The surface that this 91-residue minibinder covered on the Paenibacillus haloacid dehalogenase consisted mostly of loops, together with the end of one helix. All structures were predicted, and each outcome came from comparing modelled interfaces, not from measurement.

Target sequence: MEWLQKIEIVLFDLDGTLYQDGTFYKRYLELLFGNGETVANLDEILVEMASLLEGTHISSVGDWYYPSTDTWTRETLGNNPPLIHRNWKGVEVEVEPDQAQQISPIYAGDAWSLVSIFAFKHGVGEAQRQQAFQQVRKEMLQGTSSFERHAGLYEAIGHLTDVRSKLLLTNSPANTGREFIAALGCSELFTEIVYGAEKPSGLERFMTDLMLREGLQPDQILSIGDHAWNDLYPVRKLGGRTAWISAYLSSDPSQWDVQLSTLDELAALLMDIQHAKHTQIRA

Starting binder sequence: SDRDERNRRIRKILVALIRAVKKLIFQVEKEALDAAERDDDGDDGYGRSRRRSRSRWRRPSSEEGRRRFQLYQLLLEIHQKLIKILPLYSD

Folding the sequences together gives this model.
């Protein structure tokens, strides 16, 4: 890839990018639905969630969910619909556009997004969602899920010394984000860490300011993340480079500069950047 | 049991098949979007079909477009049937 030697700043996401946890969603859904305070059936939700992640559901990662109409669309927000809305069984339904937009649609970008989709579908309040989120984050640090360090990735980040800086931007609140970064043992690898980044719009503002502050062209900035809407769309809009990392089959028609499935593949990309830049510097 | 082991193997194959069919569906959808943009290419911006019109996708004017729409509908039917079969091999 010819553009690797031009990269001066790498932007990292935290959740789903510095670690990959495929099982935390089960406990999160239990916390939201398992206490009998809702009419929702936890077992049915777990089965449906698993099918979405596995790629066997009629809807997919990469689709948009509309809480106001309880419908899904697959096409990205173009400038001139019609968008085809489908219910959870894949049947096309007619929706009123004004009704569909009353609650902001949710991009199904990862397991965190999908849990939120179920919470909105079943009317779980924000306080309960936040309480469940805080609790599952604590439990993940206690070994209740497949959360774990990937030493090879953190070694590759540490060896990437021929870029100007490596930055971490996460939508996670600072209290839990600090704990996760500490548990992964990677906090010292980043020049700057931004918690509560408010992606996608916060990332767009951050990159705009970063380019001005550093005197950089957009294509000298690479963003790496699992949530395409939050991590990649704002960067591509500004002309930056994009690396999508996800184990999930996605309906998103976007073509990112790099597509990765595993943390080993991400580590290899970082080593390729370092090699390309080292060869350029020494040449 | 042997029956449980056979069911797990069949389920694994069905999951792989469903994922493959979904990839084809996504590819056909992307090709339809790209083709709609190409069909608009000879226009100066008036009356152009850059909008991804659902009626144009559903009633294409070219033979290529009609074949693609037929394929798309068949893939959707196959996908629906495979999803219905999958629970027969669940725990």
């Amino acid at each position: 890839m010819e553009w690797l030697q031009k990269i001066e700043i790498v932007l990292f996401d935290l959740d789903g990018t510095l670690y990959q946890d495929g099982t935390f969603y089960k406990r999160y859904l239990e916390l939201l639905f398992g206490n009998g305070e809702t009419v929702a059936n936890l077992d049915e939700i777990l089965v449906e969630m698993a099918s979405l992640l596995e790629g066997t559901h009629i809807s997919s990662v990469g689709d948009w969910y509309y809480p106001s109409t309880d419908t899904w669309t697959r096409e990205t927000l173009g400038n001139n619909p019609p968008l085809i809305h489908r219910n959870w069984k894949g049947v096309e339904v007619e929706v009123e556009p004004d009704q569909a937009q009353q609650i902001s649609p949710i991009y199904a970008g990862d397991a965190w997004s999908l849990v939120s989709i179920f919470a909105f579908k079943h009317g779980v309040g924000e306080a309960q969602r936040q309480q469940a989120f805080q609790q599952v984050r604590k439990e993940m640090l206690q070994g209740t899920s497949s959360f774990e360090r990937h030493a090879g990735l953190y070694e590759a980040i540490g060896h990437l010394t021929d870029v100007r800086s490596k930055l971490l931007l996460t939508n996670s609140p600072a209290n839990t984000g600090r704990e996760f970064i500490a548990a992964l043992g990677c906090s010292e690898l980043f020049t700057e860490i931004v918690y509560g980044a408010e992606k996608p719009s916060g990332l767009e503002r951050f990159m705009t300011d970063l380019m001005l502050r550093e005197g950089l062209q957009p294509d000298q900035i690479l963003s790496i993340g699992d949530h395409a809407w939050n991590d990649l769309y704002p960067v591509r809009k500004l002309g930056g480079r994009t690396a999508w990392i996800s184990a999930y089959l996605s309906s998103d028609p976007s073509q990112w500069d790099v597509q990765l499935s595993t943390l080993d593949e991400l580590a290899a990309l970082l080593m390729d950047i370092q090699h390309a830049k080292h060869t350029q510097i020494r040449a | 049991s042997d029956r449980d082991e056979r069911n797990r193997r069949i389920r694994k194959i069905l999951v792989a098949l469903i994922r493959a069919v979904k990839k084809l569906i996504f590819q056909v959808e992307k090709e339809a979007l790209d083709a709609a943009e190409r069909d608009d290419d000879g226009d100066d911006g008036y009356g152009r079909s850059r909008r991804r019109s659902r009626s144009r996708w559903r009633r294409p004017s070219s033979e290529e477009g009609r074949r693609r729409f037929q394929l798309y509908q068949l893939l959707l039917e196959i996908h629906q049937k495979l999803i219905k079969i999958l629970p027969l091999y669940s725990d």

At the start, the binder's first helix ran along target residues E54 to S60 and on toward R74 and L249. Its second helix rested on target T56 and I58, while the connecting loop reached target P82, I84 and E92. Each variant was made from, and compared with, the working design, meaning the best one so far. Mutations always refer to the binder.

## Variant 1: K22R, R54E, I83L

Together, K22R, R54E and I83L were predicted to diminish binding sharply. Binder K22 had hydrogen-bonded to target S60 and the backbone of H57 and S59. Arginine kept S60 but turned to the backbone of G55 and L249. The new loop glutamate left target P82 and I84, and the leucine added target H57 to its packing. The binder shifted, and its R11 lost a salt bridge to target E54. No single mutation could be blamed.

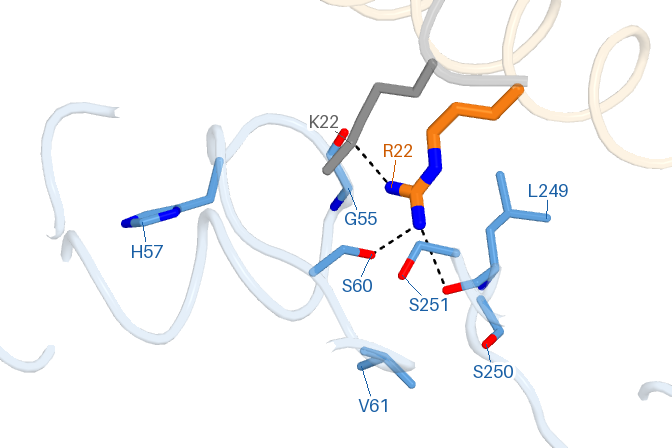
K22R near target G55, H57, S60 and L249, with the old side chain gray, the new one orange and target residues blue. Here and below, any dashes link polar atoms that lie close in one sampled model; a bond that most other predictions lack is treated as absent in the text.

## Variant 2: H79W

H79W left computed binding about the same. On the second helix, histidine had packed against target I58, and the larger tryptophan also covered T56 and H57. Losses elsewhere, including the hydrogen bond from binder K22 to target S60, may have offset the added packing. The mutation was not kept.

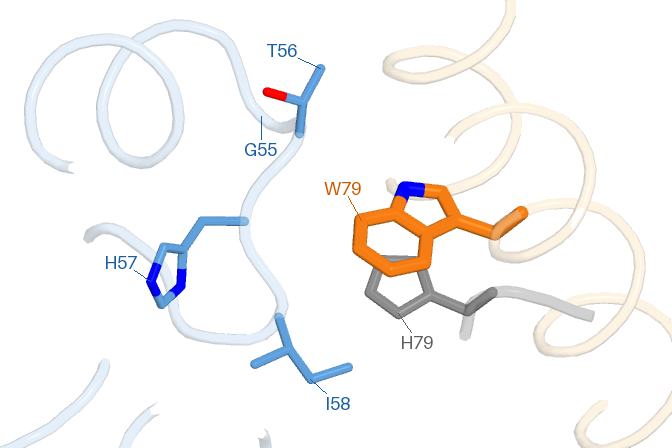
H79W beside target T56, H57 and I58.

## Variant 3: K22R, R52E, L86F

The variant carrying K22R, R52E and L86F ranked far lower. It adopted a different pose, in which binder R22 still reached target S60 but lacked lysine's backbone hydrogen bonds. Binder position 52 had only grazed the target, and phenylalanine packed on target T56 as leucine had. K22R was shared with the first variant, making it a suspect, although it was never tested alone.

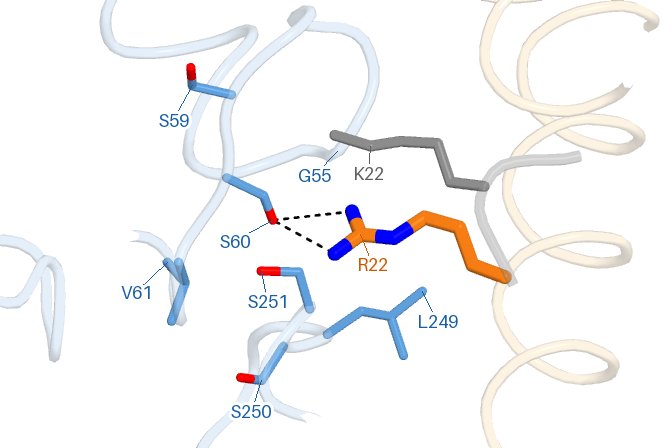
K22R among target S59, S60 and L249.

## Variant 4: V15Q

V15Q was expected to reduce affinity. Valine, on the first helix, had packed against target E54 and T56, whereas glutamine touched only T56. The neighboring salt bridge from binder R11 to target E54 also disappeared. A compact nonpolar side chain probably seated this part of the helix better than a longer polar one.

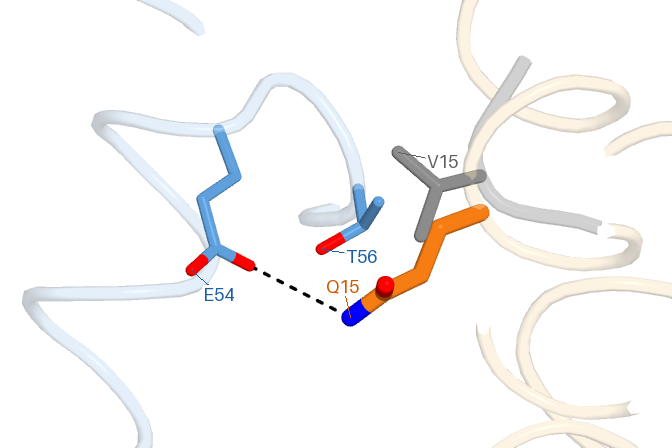
V15Q next to target E54 and T56.

## Variant 5: F26I

F26I was predicted to boost binding. Phenylalanine, midway along the first helix, had lain against target R74, L249, S250 and S251, and isoleucine retained only R74 and S251. As the binder shifted, its K22 gained a hydrogen bond to the backbone of target G55, and its E29 gained a salt bridge to target R86. The smaller side chain may have let the helix settle closer to these polar partners. This variant became the working design.

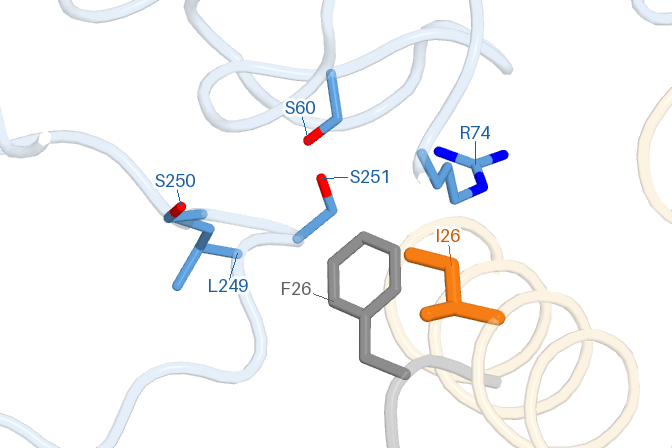
F26I near target R74, L249, S250 and S251.

## Variant 6: R19E

With R19E, computed binding went down steeply. Arginine, on the first helix, had hydrogen-bonded to the backbone of target E54. Glutamate kept only the packing on target L249, and the pose shifted. A carboxylate cannot donate a hydrogen bond to a backbone carbonyl, and its charge probably suited the neighborhood of target E54 poorly.

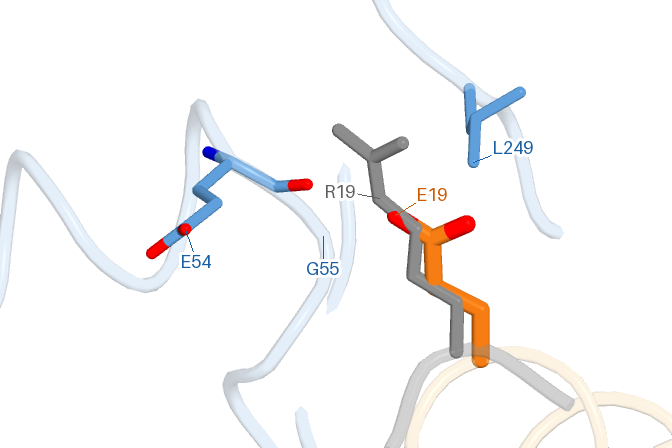
R19E near target E54, G55 and L249.

## Variant 7: V15K, I18Q, R54K

The combination of V15K, I18Q and R54K was predicted to destabilize the complex substantially. Binder K15 formed a salt bridge with target E54, but binder R11 lost its own. Binder K15 and Q18 still touched target T56, now as polar side chains in place of nonpolar ones. In the loop, lysine packed on target L83 without arginine's backbone hydrogen bond. Poorer packing around target T56 was a plausible cause, though not an isolated one.

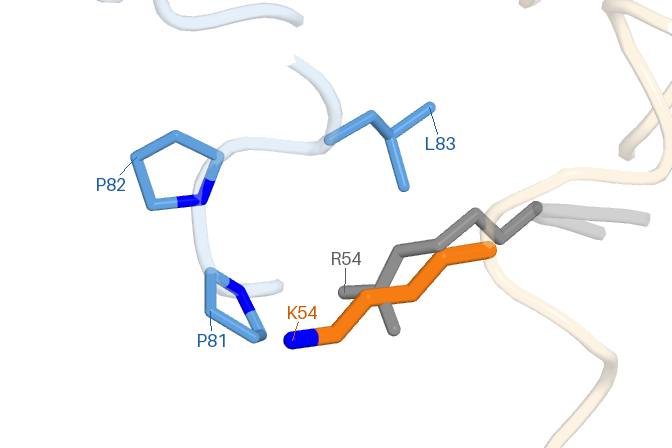
R54K near target P81, P82 and L83, with the old binder laid onto the new pose.

## Variant 8: E29F, R50E, Q80K

Introducing E29F, R50E and Q80K was expected to reduce affinity greatly. Binder E29, on the first helix, had formed salt bridges with target R74 and R86. Phenylalanine instead lay against target E75, T76, L77 and P253 in a different pose. Loop position 50 lost its hold on target N80, P81 and L83, while binder K80 met target I58. The new packing apparently could not make up for the lost polar contacts.

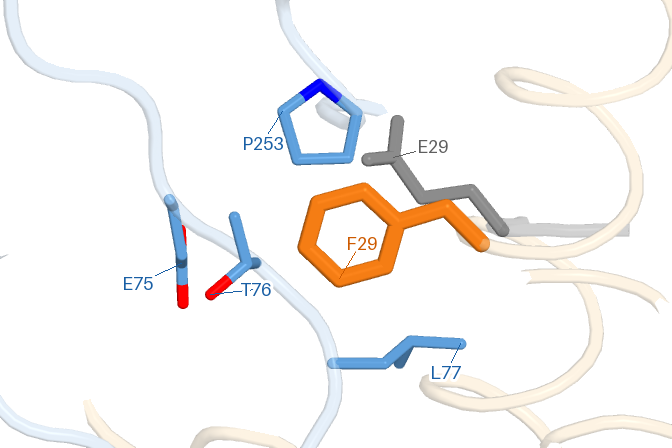
E29F against target E75, T76, L77 and P253, with the old binder laid onto the new pose.

## Variant 9: E29R, R58K, Y72L

E29R, R58K and Y72L together ranked far below the working design. The binder docked differently, with its R29 close to the like charge of target R74. Binder R58 had paired with target E92 and E94, and binder Y72 had hydrogen-bonded to target R86, but neither replacement held a steady contact. Charge pairing was thus disrupted in both helix and loop, leaving each mutation's share unclear.

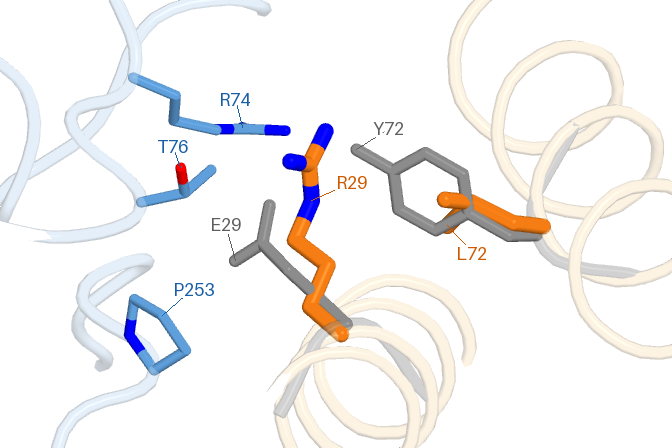
E29R and Y72L with target R74, T76 and P253, the old binder laid onto the new pose.

## Variant 10: R54W

Expected affinity was essentially unchanged by R54W. The loop arginine had hydrogen-bonded to the backbone of target L83, whereas tryptophan packed along target E92, V93 and E94. Either that hydrogen bond mattered little or the new packing compensated for it. The working design retained arginine.

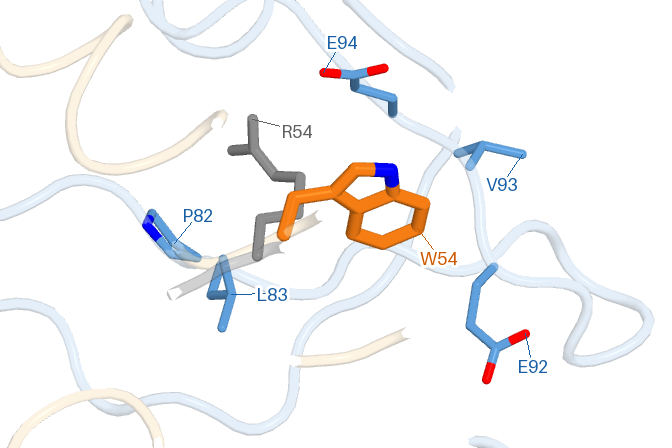
R54W with target L83, E92, V93 and E94.

## Variant 11: E29R

On its own, E29R was predicted to diminish binding severely. The salt bridges to target R74 and R86 vanished. In a different pose, the new arginine packed on target L77 and P253 and hydrogen-bonded to the backbone of S251 and D252. Reversing this charge was enough to displace the binder, probably because the target's arginines favored an acidic partner.

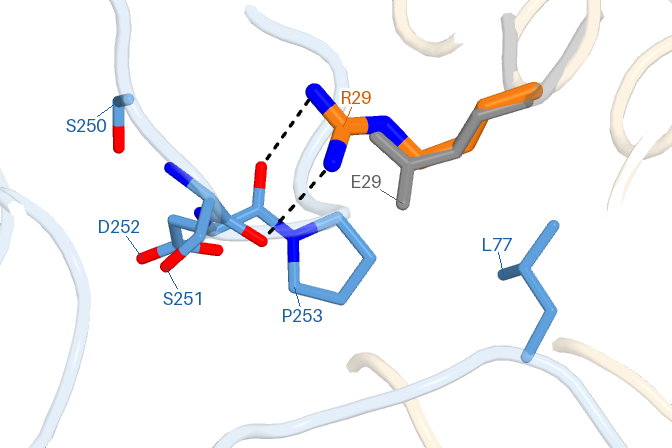
E29R near target L77, S251, D252 and P253, with the old binder laid onto the new pose.

## Variant 12: E29S, R50N, R54Q

Computed binding fell a long way with E29S, R50N and R54Q. Serine, short and uncharged, lost the salt bridges and packed on target L77 in another pose. Both loop replacements gave up their contacts around target L83. The result fitted a need for negative charge at binder position 29, although the loop mutations may have contributed.

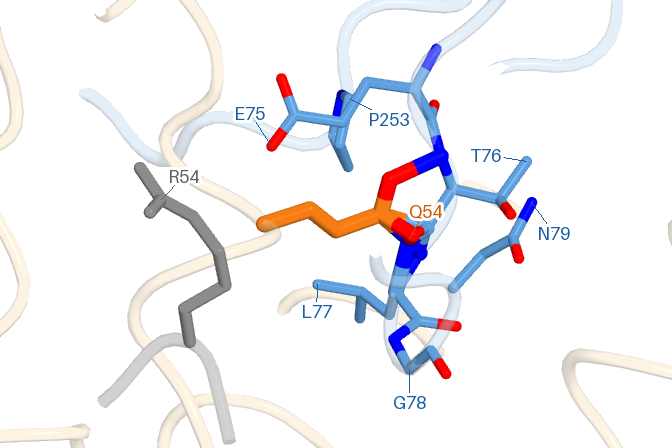
R54Q with target E75 through N79 and P253, the old binder laid onto the new pose.

## Variant 13: E37N

E37N ranked about level with the working design. Glutamate, late in the first helix, had sat close to the like charge of target E75, while asparagine only brushed target P81 and P82. Removing the apparent repulsion brought no predicted gain, suggesting that it had cost little. The mutation was not carried forward.

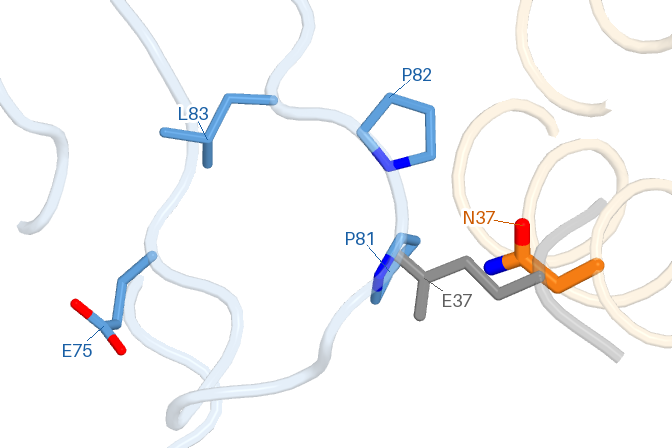
E37N near target E75, P81 and P82.

## Variant 14: V15K, I18K, R58N

V15K, I18K and R58N were together predicted to destabilize the complex severely. The binder could not be placed reliably, so its new contacts were unknown. The mutations replaced the nonpolar side chains facing target T56 with lysines and removed the charge that had paired with target E92 and E94. Either change could have contributed.

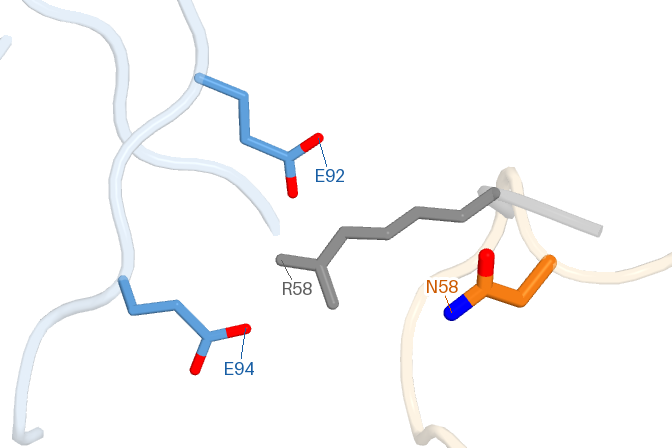
R58N near target E92 and E94, with the variant laid onto the earlier design's pose.

## Variant 15: R50A

R50A made little difference to predicted binding. The loop arginine had packed on target N80 and L83 and hydrogen-bonded to the backbone of P81, whereas alanine made only glancing contact. Those interactions therefore seemed dispensable, perhaps because a flexible loop pays an entropic price to form them. The working design stayed as it was.

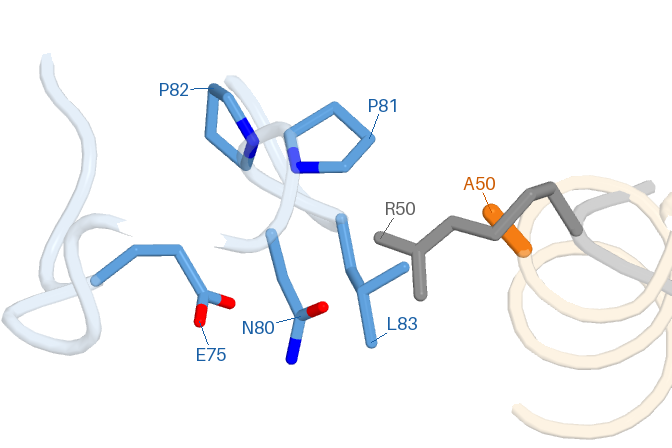
R50A beside target N80, P81 and L83.

## Variant 16: K22L, R58E, L76H

With K22L, R58E and L76H, the design ranked much lower. No dependable pose emerged. Leucine could not supply the hydrogen bonds that binder K22 had made to target G55, H57, S59 and S60. Glutamate put a negative charge where arginine had paired with target E92 and E94. Binder L76 had only skimmed target I58. The lost polar contacts offered the likelier explanation, but the effects were not separated.

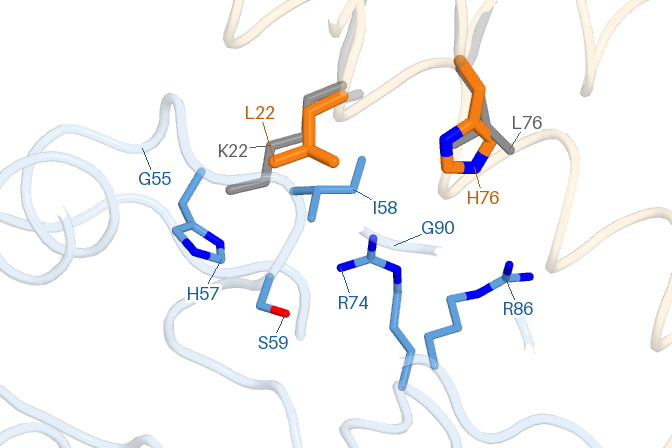
K22L and L76H near target G55, H57, I58 and S59, with the variant laid onto the earlier design's pose.

## Variant 17: E37R, Y72K, Q80S

Combining E37R, Y72K and Q80S was expected to enhance affinity. On the second helix, binder K72 gave up tyrosine's hydrogen bond to target R86 and formed a salt bridge with target E92, despite lying near the positive charge of R86. Binder R37 only grazed target P81, and binder S80 made no lasting contact. The pose shifted, bringing binder I25 onto target I58 and binder L33 onto target P82. The new salt bridge and packing may both have helped, but no mutation could be credited alone. This variant became the working design.

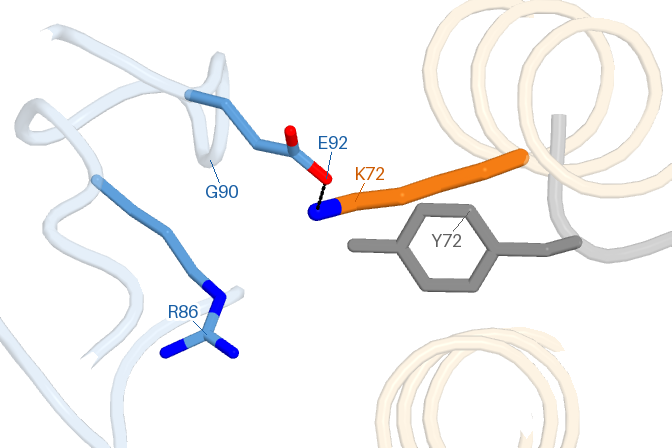
Y72K near target R86, G90 and E92.

## The final design

The best design overall carried F26I, E37R, Y72K and Q80S. It ranked higher than the start, and its interface was predicted with confidence.

Final binder sequence: SDRDERNRRIRKILVALIRAVKKLIIQVEKEALDAARRDDDGDDGYGRSRRRSRSRWRRPSSEEGRRRFQLKQLLLEIHSKLIKILPLYSD

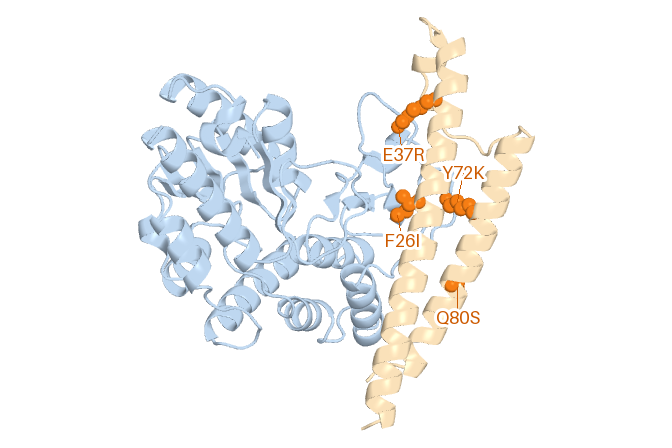
The final complex, with the target pale blue, the binder pale orange and side chains that differ from the start as orange spheres.

## What the predictions favored

The predictions favored a binder anchored by its first helix. The clearest preferences came from single mutations: acidic E29 facing target R74 and R86, R19 as a donor to the backbone of target E54, compact nonpolar V15 against target E54 and T56, and isoleucine over phenylalanine at binder position 26. Combined mutations also pointed, less firmly, to nonpolar I18 against target T56 and to K22 for hydrogen bonds along target G55 to S60.

In the final model, binder R11 paired with target E54 and binder K72 with target E92, while binder I25, L76 and H79 packed around target I58. Binder positions 37, 50, 54 and 79 each tolerated a single substitution without predicted gain.

The predictions argued against reversing the charge at binder position 19 or 29 and against long polar side chains at position 15. Replacing binder I18, K22 or R58 also looked risky, although these were only changed alongside other residues.